Designing a minibinder against LolB

The target is the outer-membrane lipoprotein LolB, from an unclassified gammaproteobacterium: MKNYLILCCMFIASCMTMKSIDYNNKILERDTYFSSLDSWLITGRSYIKNEEFDVQSNFVWRYASDETELHLYGPFGINAIKLSASDKGIFINQNNNITSIDKNNHASQSILSWGKAYKSFNYWLLGLEDPNYPSKTIISEDGTISELNQRFWLVSYESYQWAGKVLIPKEIVLINDDFEIRIRVDSWRT

The starting design is a 64-residue minibinder with three helices: SKEIFAKIFIIFFIFFGDDGDPSEEAVKFFIEIFLSLLGGNSDKYEEEFYKYFLKRLERSRERQ

The predicted pose of the binder on its target:
Amino acid sequence: MKNYLILCCMFIASCMTMKSIDYNNKILERDTYFSSLDSWLITGRSYIKNEEFDVQSNFVWRYASDETELHLYGPFGINAIKLSASDKGIFINQNNNITSIDKNNHASQSILSWGKAYKSFNYWLLGLEDPNYPSKTIISEDGTISELNQRFWLVSYESYQWAGKVLIPKEIVLINDDFEIRIRVDSWRT
Amino acid sequence: SKEIFAKIFIIFFIFFGDDGDPSEEAVKFFIEIFLSLLGGNSDKYEEEFYKYFLKRLERSRERQ
């Protein structure tokens, strides 16, 4: 009986070790894949609500060469706003009216020194935490994040979808003190 | 319209962050940008934007 108990404990410990290794490998594979990307693009629908508004918008979110682009638009392209952000500044285009927030404007220097949430969104939209900030995560057995608390945002990943060999978020809920954003990701490209 | 206000409001949030302590001059600059993007009915949103911005500033200081 003592020998069987020792042997049984050895088998249980071995199974737990192999499951832990597989879990960590899945996490590492996702991190390696996304770290290798120079560019990517997602498209979908966003639902944005607070106490004053509850609106839906289509979106395109593009990351390339340390530049982020966001395009928000309605049916048939109406009410479109396009924004780009990089170390050169932030540029907003609405109806061919371009507004720039860059380091050449004195007031912009104070604004540009703020924490820039969009840089963390470049991680969150892919189901990743931003490595530059503290976070709390809940990770599922398949190596994907199900819940992320970072930078005063609560990010909940309600579902994932296959995009080739990688899982990307399909339904995301992002909440902070001011509003709730619900995202449905329709497509992914690199 | 309300949809444009919401889109500009979200862009402002996502691209300008939740932290920091902006100067009064930076706040005025943000309000000018925000109102110019809203177009002809901008005056009715100016107070709402300023109130929101002050609330943001208060939260930023509490998180320190």

The site on LolB is a largely hydrophobic surface of strands, including Leu70, Leu72, Ile81, Leu83 and Phe179, bordered by helices and by loops that carry Glu52, Trp114, Asp177 and Asp178. The binder's first helix lies along the strands. All structures and binding outcomes here are computed, and none has been measured. Each variant is built on the current lead, the best design so far, and compared with it.

What happens with glutamate in place of Phe16, a binder loop residue resting against the target's Ile90, Ile101, Ile111 and Trp114? Prediction: binding is about unchanged, and the starting design remains the lead. The binder shifts, and Glu16 forms backbone hydrogen bonds with the target's Lys116 and Ala117 while approaching the like-charged Asp178. The new pose may offset the lost hydrophobic contacts.

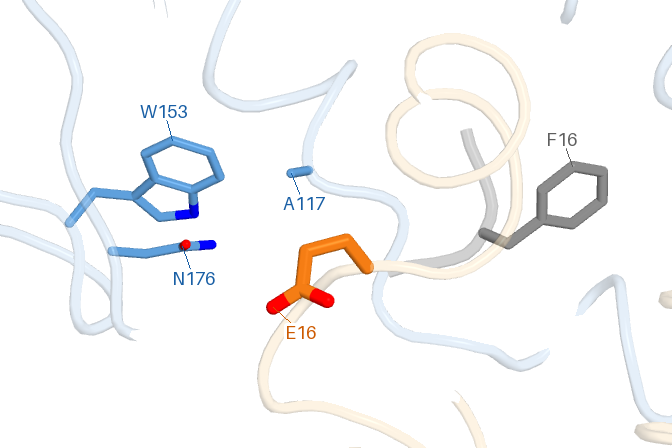
Glutamate (orange) in place of Phe16 (gray), with the old binder laid onto the new pose and target Ala117, Trp153 and Asn176 in blue. These views use one predicted model apiece and draw its polar contacts as dashes; the text goes by what most predictions agree on, which may be fewer bonds.

Lys7, in the binder's first helix, touches the target's Leu72 and Ile81 and hydrogen-bonds to the backbone of Asn79. How does methionine fare in its place? Prediction: the modelled interface holds steady, so the lead stays. Met7 loses the hydrogen bond but touches all three residues and the target's Tyr73, perhaps an even trade.

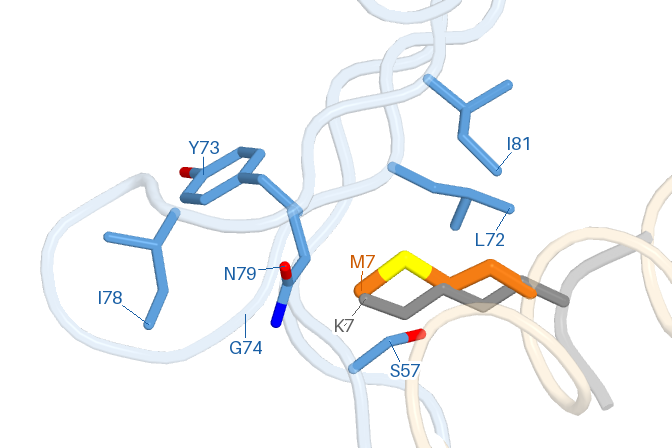
Methionine in place of Lys7, with target Leu72, Tyr73, Asn79 and Ile81.

What about serine in place of the neighbouring Ala6, which faces the target's Phe53 and Val55? Prediction: there is no real change in modelled binding, and the mutation is set aside. Serine keeps both contacts, probably because it is nearly as small as alanine.

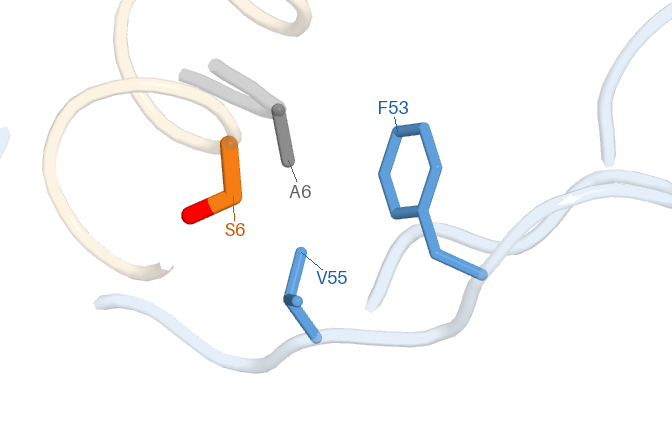
Serine in place of Ala6, with target Phe53 and Val55.

In the binder's third helix, Arg63 leans on the target's Phe152 and forms a salt bridge with Asp177. What does valine do in its place? Prediction: the modelled interaction is about as strong as before, and the lead stands. Val63 makes no lasting target contact, suggesting that this salt bridge near the end of the chain is dispensable.

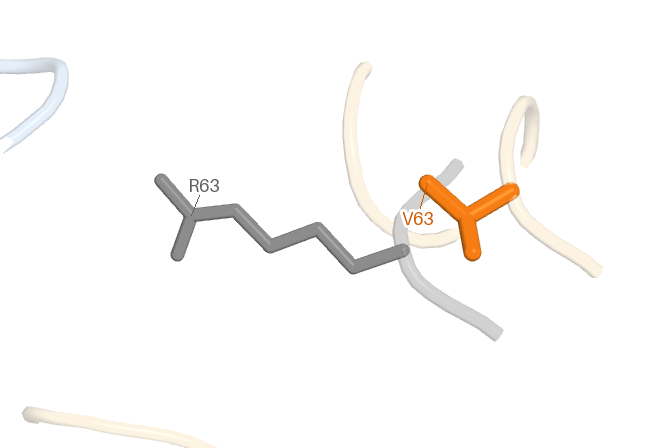
Valine in place of Arg63, with the old binder laid onto the new pose and no target residue near enough to draw.

What follows from arginine in place of Glu25, a second-helix binder residue hydrogen-bonded to the target's His106? Prediction: binding is essentially unchanged, and Glu25 stays. Arginine finds no steady partner on the target, so the original bond seems to contribute little.

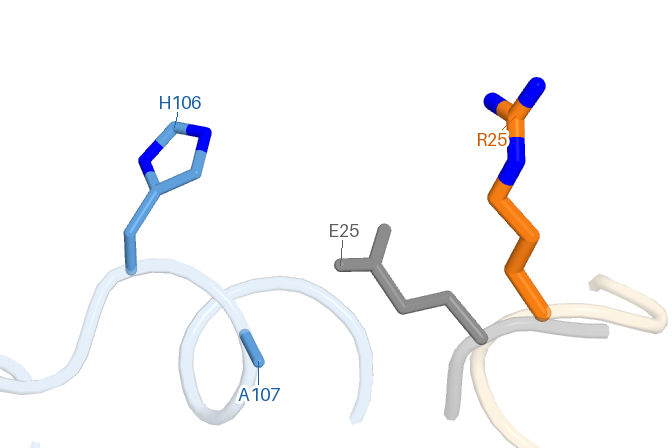
Arginine in place of Glu25, with target His106 and Ala107.

The binder's own Phe53, in the third helix, touches the target's Trp114. What if asparagine takes its place? Prediction: the modelled interface deteriorates severely, and the variant is dropped. The binder can no longer be placed with confidence. The Val63 variant lost the same Trp114 contact without harm, so the ring may also be needed to hold the binder's helices together.

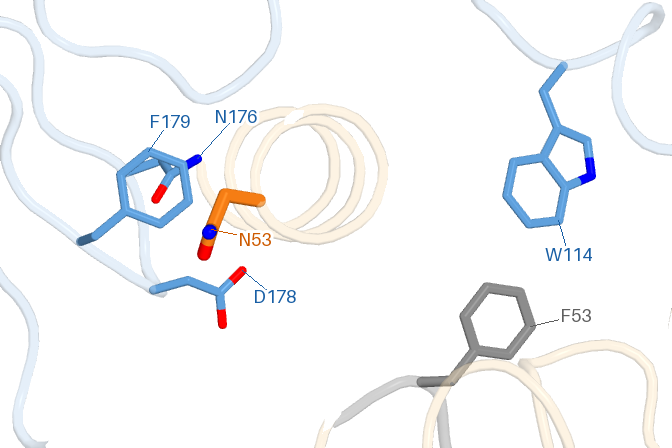
Asparagine in place of binder Phe53, laid onto the earlier design's pose, with target Trp114, Asn176, Asp178 and Phe179.

In the first helix, binder Glu3 hydrogen-bonds to the target's Asn79, and Ile10 meets its Ile48 and Phe179. What comes of tyrosine in place of Glu3 together with leucine in place of Ile10? Prediction: the modelled interaction stays level, and neither mutation is kept. Tyr3 reaches the target's Val55, while Leu10 touches Ile48, Leu72 and Ile181, apparently exchanging one set of contacts for a comparable one.

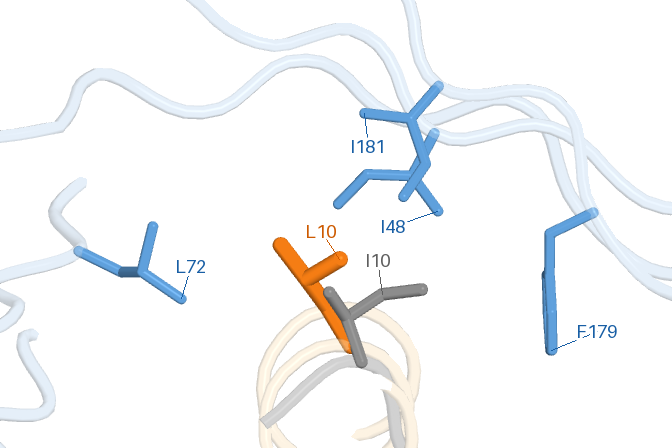
Leucine in place of Ile10, with target Ile48, Leu72, Phe179 and Ile181.

In the third helix, binder Glu48 lies near the target's similarly charged Glu52, and binder Tyr52 rests against the target's Asp178. What is the effect of lysine in place of Glu48 with isoleucine in place of Tyr52? Prediction: the modelled interface improves, and this variant becomes the current lead. Lys48 forms a salt bridge with the target's Glu52, which Ile52 only grazes. Turning repulsion into attraction is a plausible cause, though the two mutations cannot be separated.

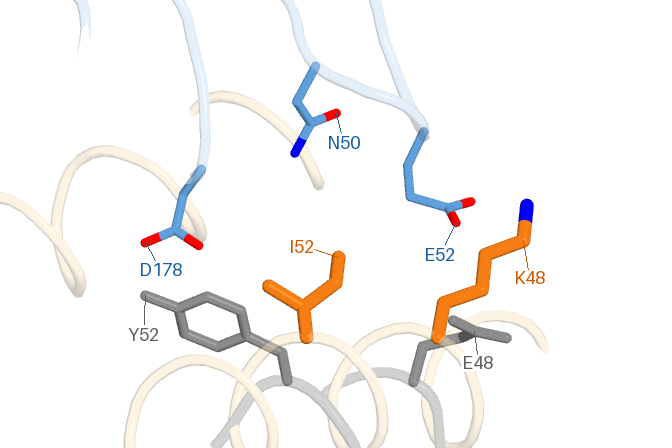
Lysine in place of Glu48 and isoleucine in place of Tyr52, with target Asn50, Glu52 and Asp178.

Asp19, in a binder loop, just brushes the target's Gly115 and Arg151. How does asparagine do in its place? Prediction: binding is reduced, so Asp19 stays. Asn19 retains only a faint contact with Arg151. Such slight contacts explain little, although removing a negative charge near that arginine may cost some attraction.

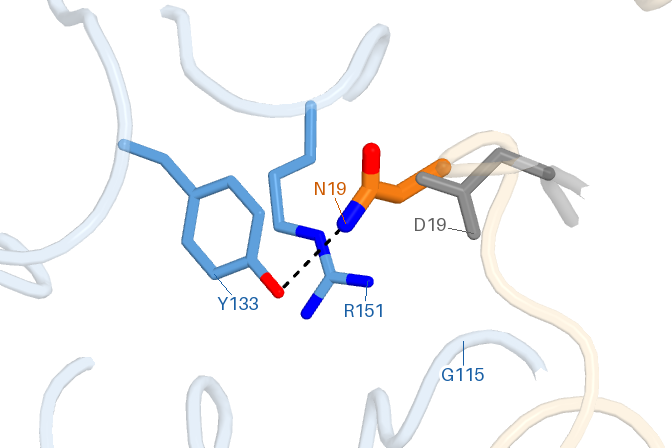
Asparagine in place of Asp19, with target Gly115, Tyr133 and Arg151.

What about methionine in place of Ser60, a third-helix binder residue with no stable target contact? Prediction: the modelled interaction gets stronger, and Met60 is carried forward. The longer, nonpolar side chain reaches the target's Trp114, probably covering more of its ring. Meanwhile, binder Lys51 takes over from Lys48 in the salt bridge with the target's Glu52.

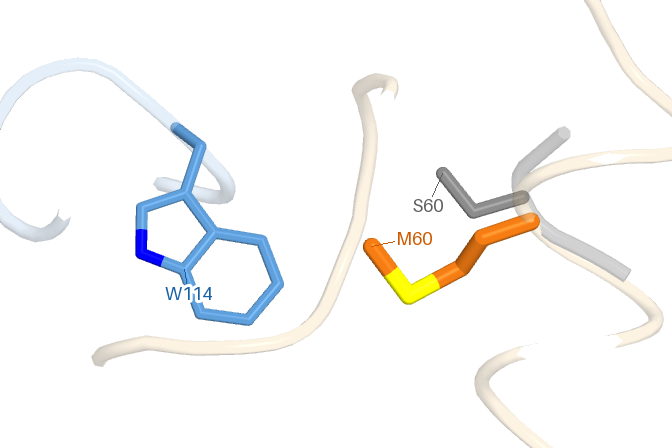
Methionine in place of Ser60, with target Trp114.

In the binder's second helix, Leu37 sits against the target's Ile92, and its backbone hydrogen-bonds to Gln94. What happens with lysine in its place? Prediction: the modelled interface deteriorates, and the lead keeps its leucine. Lys37 merely skims the target's Gln94, Asn97 and Thr99. A charged side chain seems a poor partner for the hydrophobic Ile92.

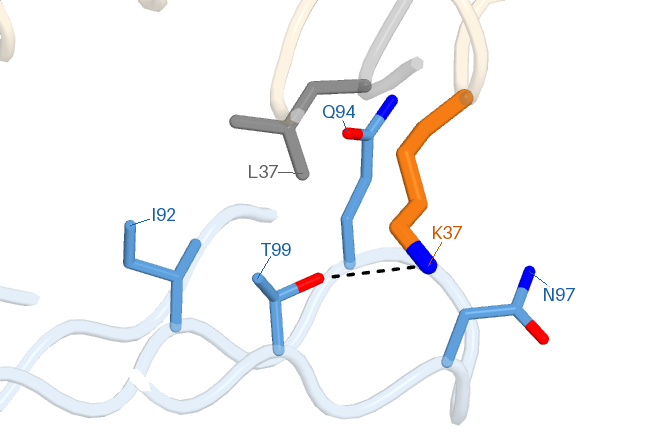
Lysine in place of Leu37, with target Ile92, Gln94, Asn97 and Thr99.

Binder Lys7 now touches the target's Leu72 and Tyr73 and bonds to the Asn79 backbone, while binder Ile8 meets Ile81. How does the lead respond to glutamine in place of Lys7 plus tyrosine in place of Ile8? Prediction: the modelled interaction gets weaker, and both are discarded. Gln7 hydrogen-bonds to the target's Ser57 and touches Leu72 and Ile81, but loses the Asn79 bond. Tyr8 keeps the Ile81 contact and bonds to Gln94. This pair alone cannot show which mutation is responsible.

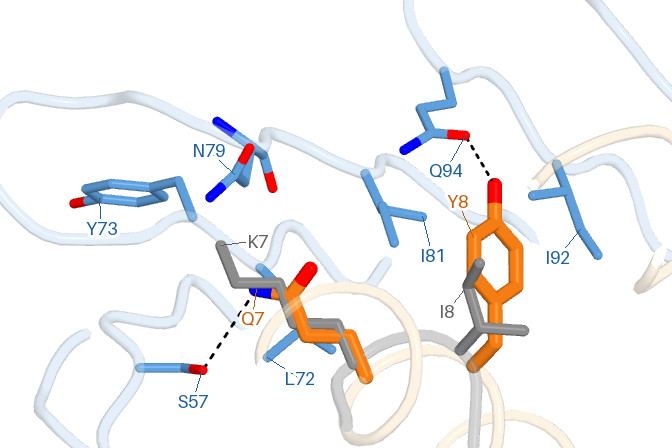
Glutamine in place of Lys7 and tyrosine in place of Ile8, with target Ser57, Leu72, Asn79, Ile81 and Gln94.

Phe9, in the binder's first helix, contacts the target's Phe53 and Phe179; Phe29, in its second, contacts Ala107, Ser108 and Ile111. What results from threonine in place of Phe9 and tyrosine in place of Phe29? Prediction: binding is improved, and both mutations enter the lead. Thr9 still touches the target's Phe53, Tyr29 keeps the same partners, and binder Phe13 gains a contact with the target's Asp178. These small differences do not clearly explain the gain or assign it to either mutation.

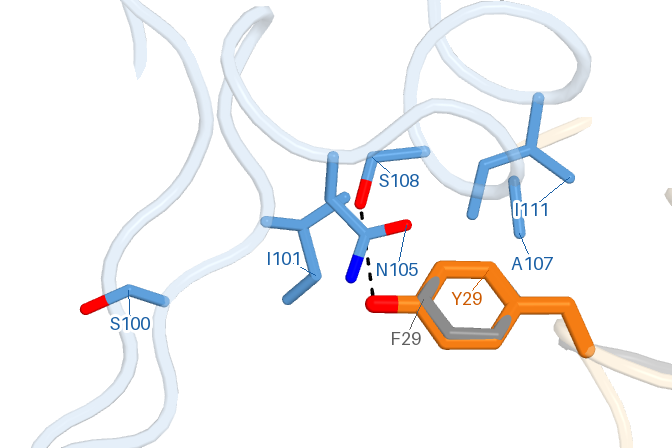
Tyrosine in place of Phe29, with target Ala107, Ser108 and Ile111.

On this lead, binder Leu37 still meets the target's Ile92 and Gln94. What does lysine in its place do now? Prediction: modelled binding is again reduced, and Leu37 stays. Lysine makes no steady target contact, and binder Ile11, Phe30 and Ile33 each lose a hydrophobic contact. The repeat supports the idea that leucine helps seat the second helix.

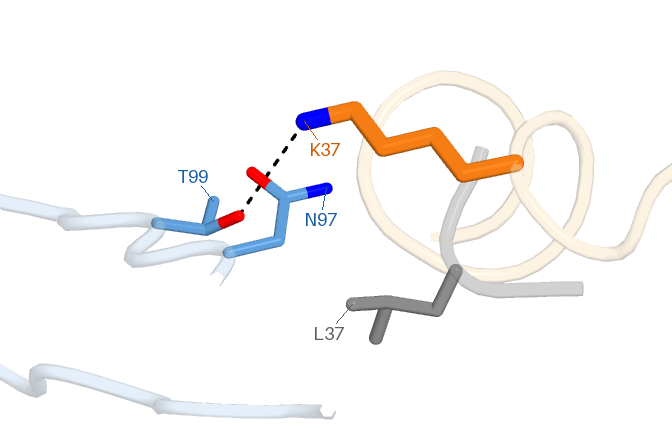
Lysine in place of Leu37, with the old binder laid onto the new pose and target Asn97 and Thr99.

What about glutamine in place of Lys7 by itself, where the lysine touches the target's Leu72 and bonds to the Asn79 backbone? Prediction: the modelled interface neither improves nor deteriorates, so the lead stands. Gln7 keeps both interactions and adds a hydrogen bond to the target's Ser57. This points to the bulky Tyr8 as the likelier problem in the earlier pair, although the lead has changed since then.

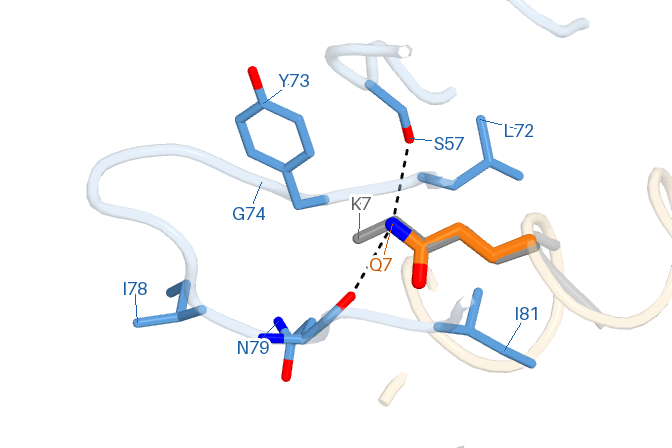
Glutamine in place of Lys7, with target Ser57, Leu72 and Asn79.

Binder Ala6 faces the target's Phe53 and Val55, and binder Phe16 lies against Ile90, Ile101 and Ile111. What happens with methionine in place of Ala6 and tyrosine in place of Phe16? Prediction: the modelled interaction weakens, and neither is kept. Met6 spreads to further target residues, including Ile48 and Phe179, while Tyr16 trades Ile90 for Trp114. Binder Phe15, however, loses touch with the target's Trp61 and Thr68. Added bulk at either position may unseat the first helix despite the extra contacts.

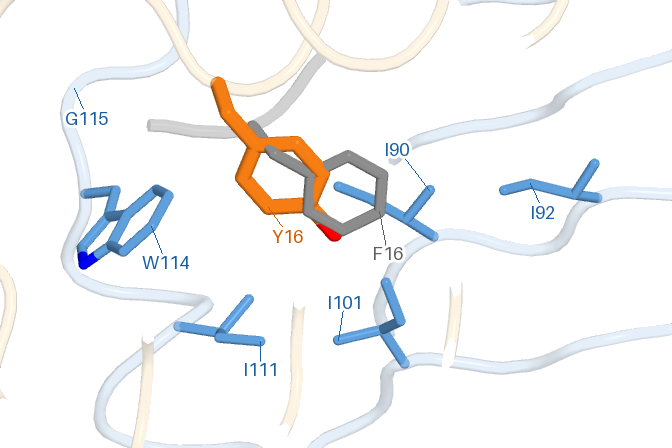
Tyrosine in place of Phe16, with target Ile90, Ile101, Ile111 and Trp114.

Ile11, in the binder's first helix, rests on the target's Leu72, Ile81 and Leu83. How does methionine fare in its place? Prediction: the modelled interface improves, making this variant the lead. Met11 keeps those partners and also reaches the target's Leu70 and Lys82, while binder Phe12 gains a contact with Ile92. A longer, unbranched side chain probably fits this hydrophobic surface more closely.

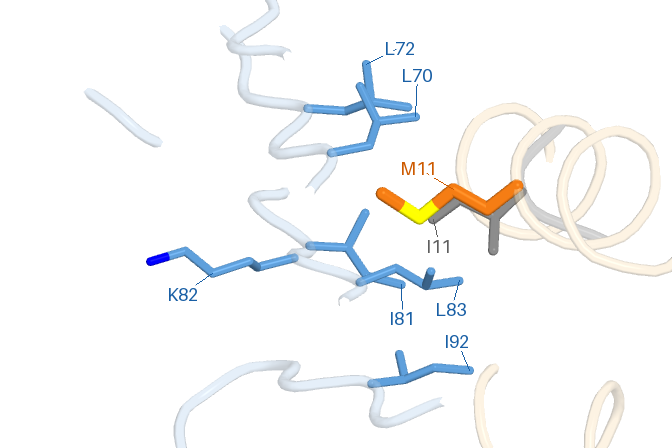
Methionine in place of Ile11, with target Leu70, Leu72, Ile81, Lys82 and Leu83.

That variant is the best overall, with a confidently modelled interface and predicted binding far better than at the start. It carries Thr9, Met11, Tyr29, Lys48, Ile52 and Met60: SKEIFAKITIMFFIFFGDDGDPSEEAVKYFIEIFLSLLGGNSDKYEEKFYKIFLKRLERMRERQ

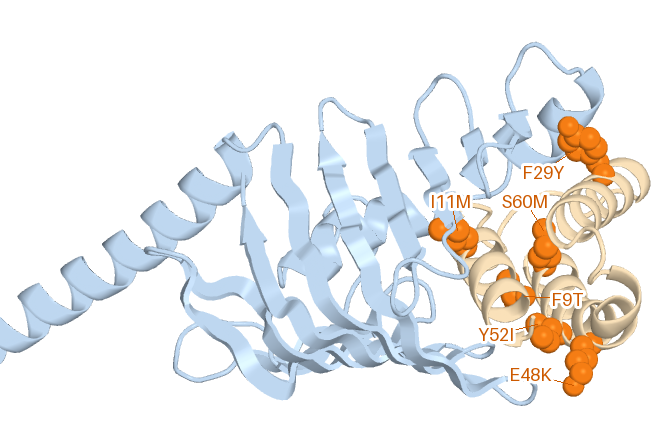
The final complex, with the target pale blue, the binder pale orange and side chains that differ from the start as orange spheres.

The predictions favor a hydrophobic first helix lying along LolB's strands. Binder positions 10, 11, 14 and 15 form its main contact face, with methionine preferred to isoleucine at 11; Ile14 and Phe15, which both meet the target's Tyr118, were never varied. Elsewhere in the binder, the models favor leucine at 37 against the target's Ile92, phenylalanine at 53, and methionine at 60 against the target's Trp114. They also favor aspartate at binder position 19 and, less certainly, positive charge facing the target's Glu52. Binder positions 7, 25 and 63 tolerate the substitutions tried singly.

The predictions argue against lysine at binder position 37 and asparagine at 19 or 53. Larger side chains at 6, 8 and 16 also call for caution, although each was tried only alongside another mutation.